# Side-chain substitutions in a nanobody against an Rrf2 family regulator

A helix glutamate stands out at this site, meeting both a phenylalanine and an arginine of the starting nanobody. The target is an Rrf2 family transcriptional regulator from Verrucomicrobiota.

Target: MRISQKLDYASRAMVHLARKHDGQSVVRADDIAESEAIPSSFLAQILHELKRTGLVTSRRGKTGGWKLASAPAETTLLSVVEALEPESLGQHFDTSGDSGAAVSKTWEEVRQISREILEKHTLESMATSAEPMFYI

Starting nanobody: EVQLVESGGGLVQTGDSLRLSCAASGSSSGFNGYAWFRQAPGKQRELVARVFGNGATYYADFAKVRFTISRDTAKQTVYLQMSSLRPEDTAVYYCAVVGDDGRYWGQGTQVTVSS

Here is the predicted structure of the unmutated complex.
């Protein structure tokens, strides 16, 4: 299984947006890039791709920026992978040869475990695990 | 003026199938994604399934085997095919779409599964 730099940066950006999410406010691309150590031009490409998937929306103008399209609890890291690089965890190998079926069974098990791990992590859970606790 | 019209809900028996439809309109640039949510009595609204702008799909665990989301891009319509319905599937089902500026909700359609 290969996690690309694009997918890693996109995941950081998504978790950042989840941390700021209040349903209304947008976050400037420059602020995301600085906070998450993502090259600005690459982040711009990533945000536009995320918009095409429906994972984020944007507001134009000088008060514009980016926000999640759905609540943080509604989006898993698996859904980010499925939206951006659906082939990353879905490849299958042929079962040819005397050992092909046995080896393929092991790869399928690794694939299923990977998907289960990614499905357990919501953007909400990743956003809150990184924040200090504040008491009111 | 994004408008969503859900249809296909109703009263059915355990084991029946049902197909929900949601027609979306009011965006000149189209929509970047579709989803179905549900809210059972006394419970929080929960995701059932999504179809992303690139056509990839995502299902909640309870829906993976029994439900299929699909879309007709030309009609700007999303469907939810529900099979082997159970009483615990009883809920109001909501369609949602993502436009350029935000997410929009339908009014909901009631699905009731009797034992």
């Amino acid at each position: 299984m290969r996690i690309s730099q694009k997918l890693d940066y996109a995941s950081r950006a998504m978790v950042h947006l989840a941390r700021k999410h209040d349903g209304q406010s947008v976050v400037r691309a420059d602020d995301i890039a600085e906070s998450e150590a993502i090259p600005s031009s690459f982040l711009a490409q990533i945000l536009h791709e995320l918009k095409r998937t429906g994972l984020v929306t944007s507001r134009r103008g000088k008060t514009g920026g980016w926000k999640l399209a759905s609540a943080p609890a509604e989006t898993t890291l698996l859904s980010v992978v499925e939206a951006l690089e659906p082939e990353s965890l879905g490849q299958h190998f042929d079962t040819s040869g005397d050992s092909g079926a046995a080896v393929s069974k092991t790869w399928e098990e690794v694939r299923q475990i990977s998907r289960e791990i990614l499905e357990k992590h919501t953007l909400e859970s990743m956003a809150t695990s990184a924040e200090p606790m504040f008491y009111i | 003026e994004v408008q969503l019209v859900e249809s296909g809900g109703g009263l059915v028996q355990t084991g029946d199938s049902l197909r929900l439809s949601c027609a979306a309109s009011g965006s000149s640039s189209g929509f970047n994604g579709y989803a179905w949510f549900r809210q059972a009595p006394g419970k929080q609204r929960e995701l059932v399934a999504r179809v992303f702008g690139n056509g990839a799909t995502y299902y909640a665990d309870f829906a993976k085997v029994r439900f299929t989301i699909s879309r007709d891009t030309a009609k700007q319509t999303v469907y939810l095919q529900m099979s082997s319905l159970r009483p615990e599937d009883t809920a109001v089902y909501y369609c949602a779409v993502v436009g350029d500026d935000g997410r929009y909700w339908g009014q909901g359609t009631q699905v009731t599964v009797s034992s």

Every structure and effect on binding here comes from computation, not experiment. Numbering runs sequentially along each chain, without an antibody scheme, and substitutions are always in the binder.

## F52V and Y58G

In CDR2, F52 rests against target T53, L55, S79 and A83, while Y58 hydrogen-bonds to target T76 and touches L78 and S79. Bottom line on F52V with Y58G: much poorer predicted binding. No reliable pose emerges. Removing two rings probably costs too much packing, though their effects can't be separated.

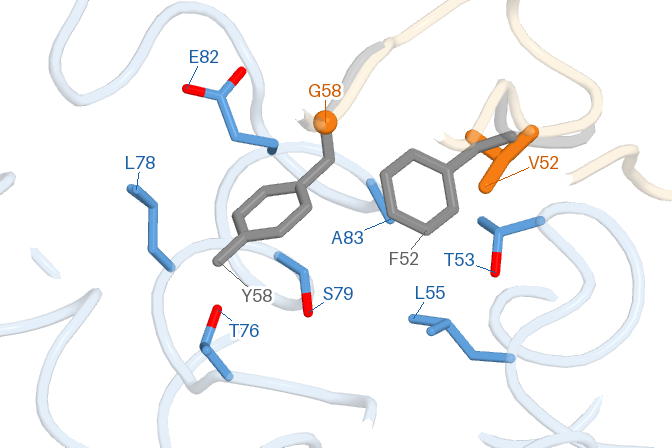
F52V and Y58G overlaid on the earlier pose, with old side chains gray, new ones orange, and target residues including L55, T76 and S79 blue. Only one of the repeated predictions is pictured each time, with dashes for its possible hydrogen bonds; the text goes by what most predictions agree on, which may be fewer bonds.

## G102A

G102 in CDR3 grazes target T57. The G102A variant is predicted to bind better and is carried forward. Alanine also only grazes T57, but binder D100 and D101 gain backbone hydrogen bonds to target S58 and T57, respectively. Replacing a flexible glycine may steady the loop.

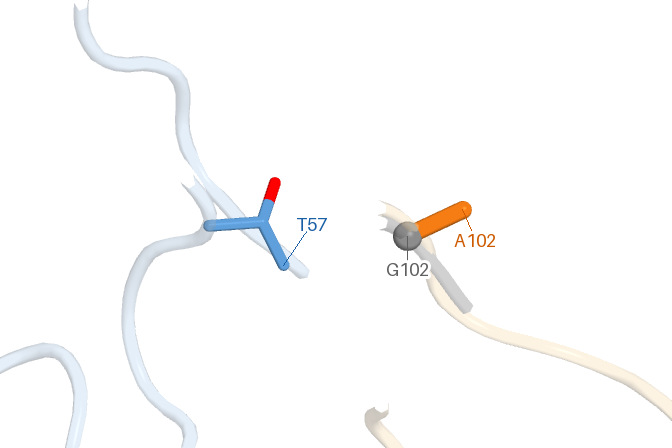
G102A beside target T57.

## D101H

D101 in CDR3 makes that backbone bond to target T57. Predicted binding under D101H is severely impaired. The complex becomes uncertain, suggesting that aspartate's size or charge matters even where the contact involves backbone.

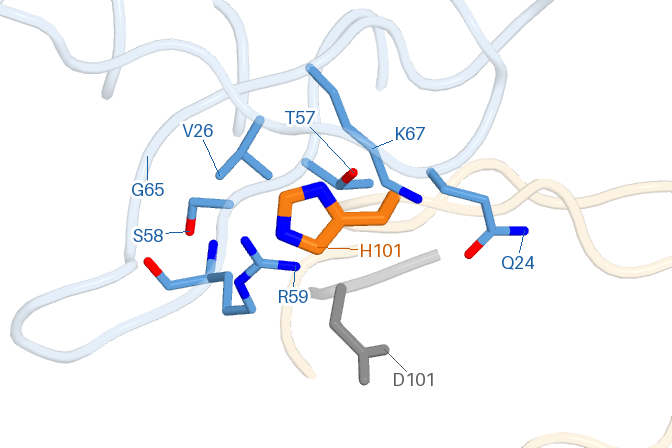
D101H overlaid on the earlier pose, near target T57, R59 and K67.

## G53M

G53 in CDR2 pairs its backbone with that of target T53. With G53M, the nanobody is expected to bind far worse. It has no dependable placement, perhaps because this close approach needs glycine's small size or flexibility.

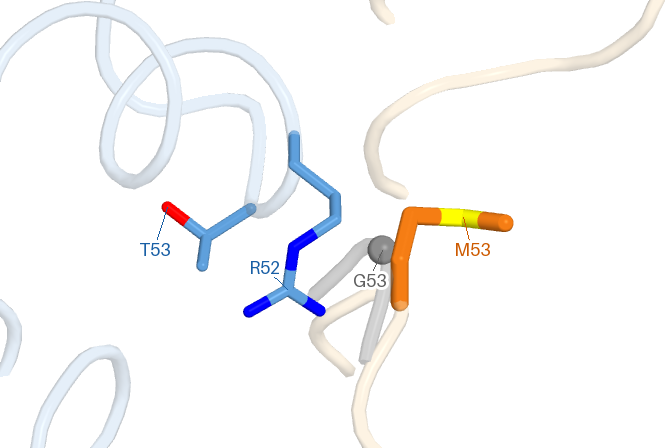
G53M beside target R52 and T53.

## F52L and G99D

F52 covers target T53, L55, S79 and A83, while G99 in CDR3 brushes target T57. Computationally, the binder carrying F52L and G99D compares favorably with the best design so far, and both stay.

L52 keeps target L55 and A83, and D99 still only brushes T57. Binder R50 and N54 gain hydrogen bonds to the backbones of target E74 and E82, respectively, while Y58 loses its bonds to target T76 and E119. A smaller hydrophobe may let CDR2 settle differently, but neither substitution can take sole credit.

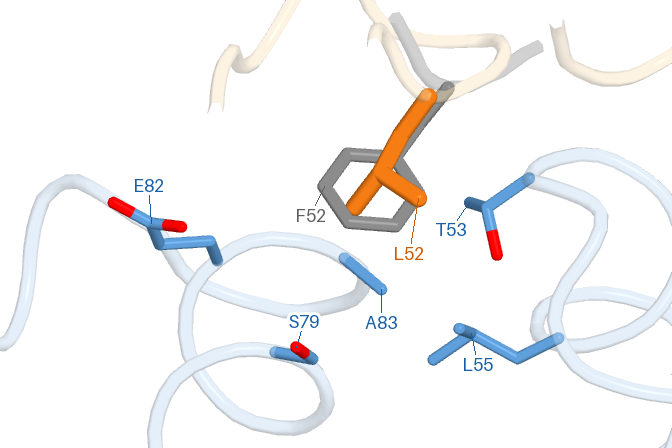
F52L among target T53, L55, S79 and A83.

## L52K

Binder L52 lies against target L55 and A83. L52K reads as probably a far worse binder in the model. No convincing pose remains, plausibly because lysine brings a charge into a nonpolar patch.

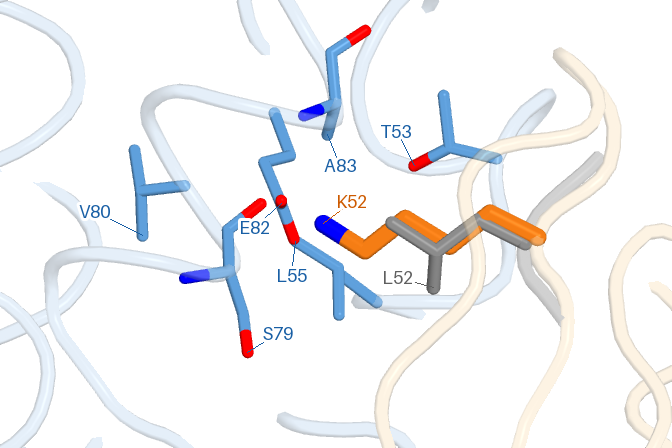
L52K overlaid on the earlier pose, near target L55 and A83.

## N32R

N32 in CDR1 hydrogen-bonds to the backbone of target K51 and leans on R52. The verdict on N32R: much poorer predicted binding. The pose is unresolved. A long, positive side chain likely fits badly beside those two basic residues.

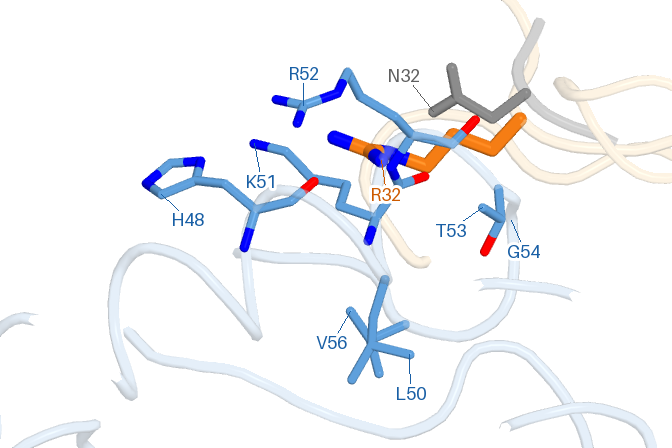
N32R overlaid on the earlier pose, near target K51 and R52.

## R50S

R50 in CDR2 hydrogen-bonds to target S79 and the E74 backbone. For the R50S variant, the modelled interface is far worse. Its geometry is uncertain, but serine is presumably too short to bridge those partners.

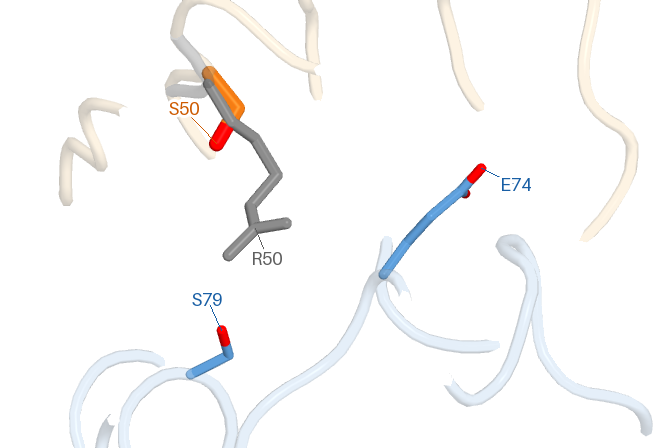
R50S overlaid on the earlier pose, near target E74 and S79.

## Y58T and R103L

Y58 now touches target E119. R103 in CDR3 hydrogen-bonds to target S70 and forms a salt bridge with E74. Under Y58T with R103L, computed binding is badly impaired, with no trustworthy pose. Leucine can make neither polar interaction, a plausible cause, although Y58T may contribute.

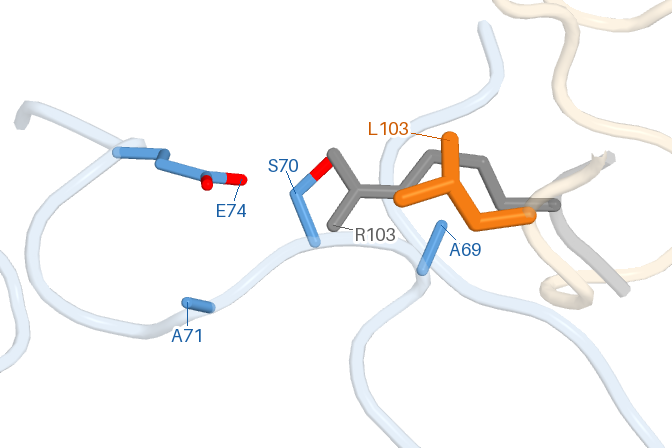
R103L overlaid on the earlier pose, near target S70 and E74.

## D100T

D100 in CDR3 contacts target K51 and pairs backbones with S58. If D100T is made, the binder is expected to do far worse. Threonine keeps both contacts, so they don't explain the drop. Losing a negative charge near target K51 is one possibility.

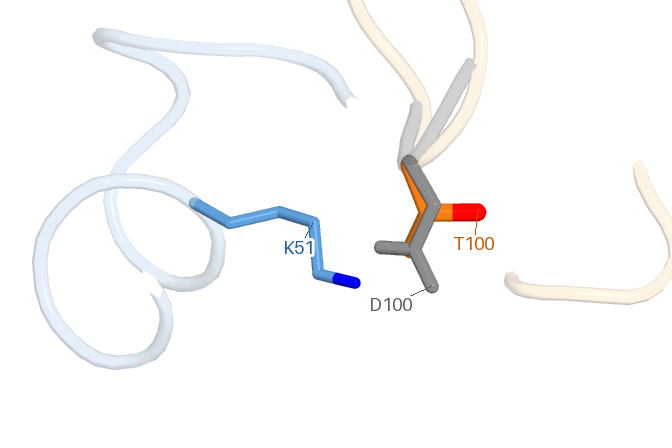
D100T beside target K51.

## R50Q

Binder R50 spans target S79 and the E74 backbone. Computationally, R50Q compares very unfavorably with the best design so far. No clear pose appears. Glutamine, like serine, can hydrogen-bond, so arginine's reach or charge seems to be what counts.

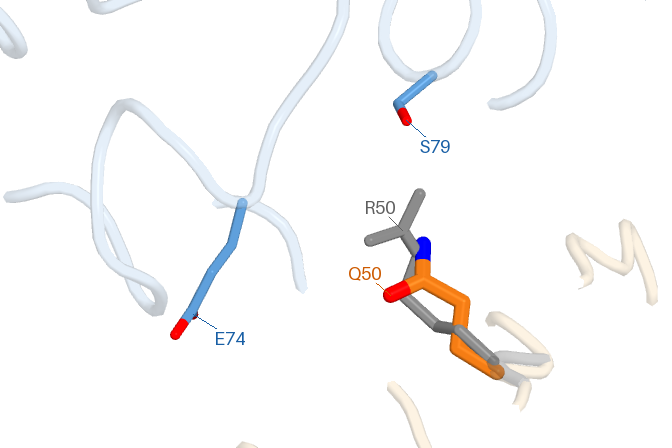
R50Q overlaid on the earlier pose, near target E74 and S79.

## V98Y

V98 in CDR3 sits against target G54 and A69. The prediction marks V98Y as probably a worse binder. Tyrosine keeps A69 and hydrogen-bonds to target S70, but leaves G54. Binder R50 also trades its bond to the target E74 backbone for bonds to S70 and the G54 backbone. The ring may disturb the fit more than the new bonds repay.

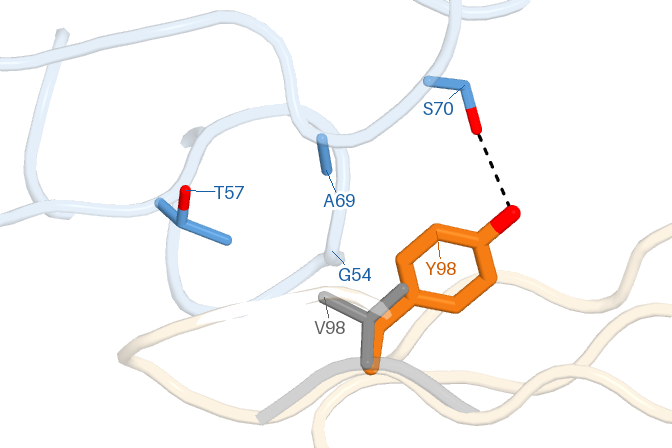
V98Y among target G54, A69 and S70.

## V98T

V98 offers target G54 and A69 a purely nonpolar surface. Bottom line on V98T: much poorer predicted binding. Threonine retains only G54, and binder R103 loses its salt bridge to target E74. The two side chains have similar shapes, so polarity is the likely problem.

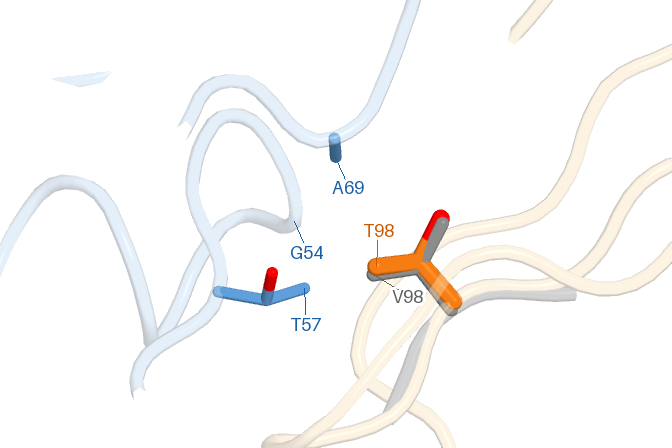
V98T among target G54, T57 and A69.

## N54S

N54 in CDR2 hydrogen-bonds to the backbones of target E82 and A83. The N54S variant is modelled to bind far worse. It can't be placed reliably, and serine probably lacks the reach to replace the amide's two bonds.

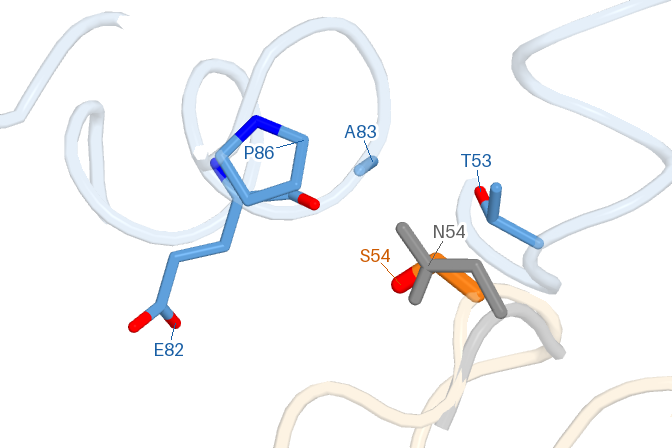
N54S overlaid on the earlier pose, near target E82 and A83.

## G33Q

G33 in CDR1 makes only glancing contact with target T53. Predicted binding under G33Q is about preserved, and the substitution isn't kept. Glutamine touches target G54 and bonds to its backbone, while binder L52 regains target T53. The cost of ordering a long polar side chain may offset these gains.

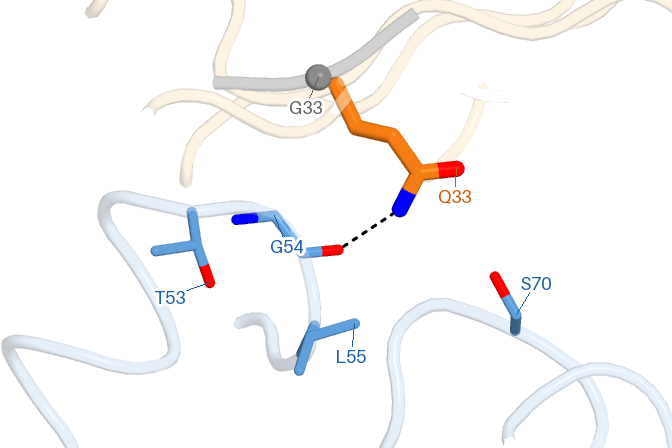
G33Q among target T53, G54 and L55.

## G33A

Binder G33 again starts out just skimming target T53. With G33A, the nanobody is expected to bind better, making this the best design so far. Alanine nestles against target G54, and binder L52 regains target T53. A methyl group seems to supply the packing that glutamine does at less cost.

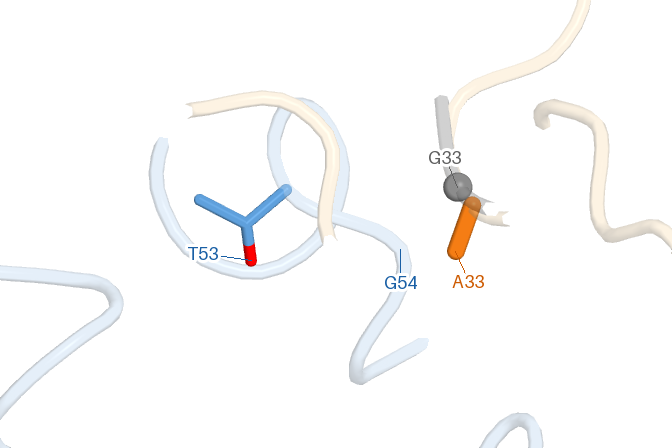
G33A beside target T53 and G54.

## V98N

Binder V98 still contacts target G54 and A69. Computationally, V98N falls far behind the best design so far, without a credible pose. Together with threonine and tyrosine, this suggests a preference for a compact hydrophobe.

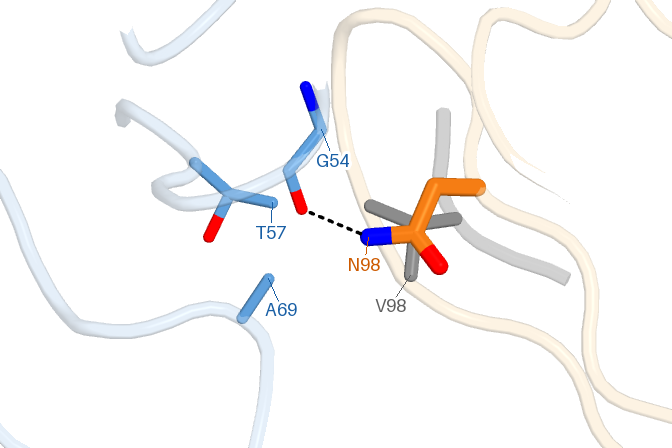
V98N near target G54, T57 and A69.

## Y58Q

By now binder Y58 scarcely reaches target E119. Y58Q is probably a neutral change for predicted binding, and it isn't kept. Glutamine hydrogen-bonds to target S79, and binder R50 gains a bond to target S70. These may merely replace bonds to water.

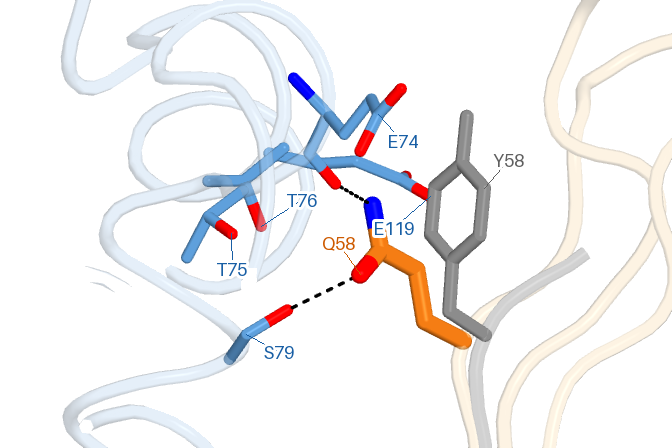
Y58Q near target T76, S79 and E119.

## The final design: G33A, F52L, G99D and G102A

The overall best carries these four substitutions. It has a confidently modelled interface and is predicted to bind far better than the start.

Final nanobody: EVQLVESGGGLVQTGDSLRLSCAASGSSSGFNAYAWFRQAPGKQRELVARVLGNGATYYADFAKVRFTISRDTAKQTVYLQMSSLRPEDTAVYYCAVVDDDARYWGQGTQVTVSS

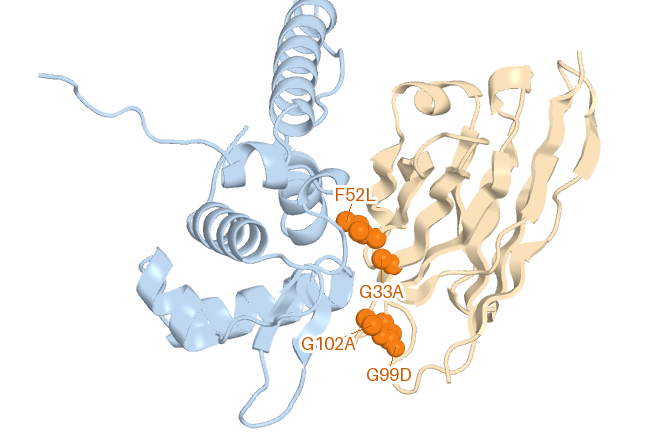
The final complex, with the target pale blue, the binder pale orange and the side chains changed by G33A, F52L, G99D and G102A as orange spheres.

## What this target wants

The predictions favor modest hydrophobic side chains on the binder: leucine at 52 against target T53, L55 and A83, valine at 98 against target G54 and A69, and alanine at 33 against target G54. Alanine at 102 appears to help indirectly, by supporting CDR3's backbone bonds to target T57 and S58.

Around that core, they favor keeping binder N32, R50, G53 and N54, which all bond to target backbone, along with the aspartates at 100 and 101. Binder R103, paired with target E74, also looks worth keeping, though it is never changed alone. Position 58 accepts glutamine as well as tyrosine.

They disfavor positive charge at binder positions 32 and 52, bulk at 53, shorter side chains at 50 and 54, and polar or large residues at 98. Extra hydrogen bonds alone don't guarantee better predicted binding.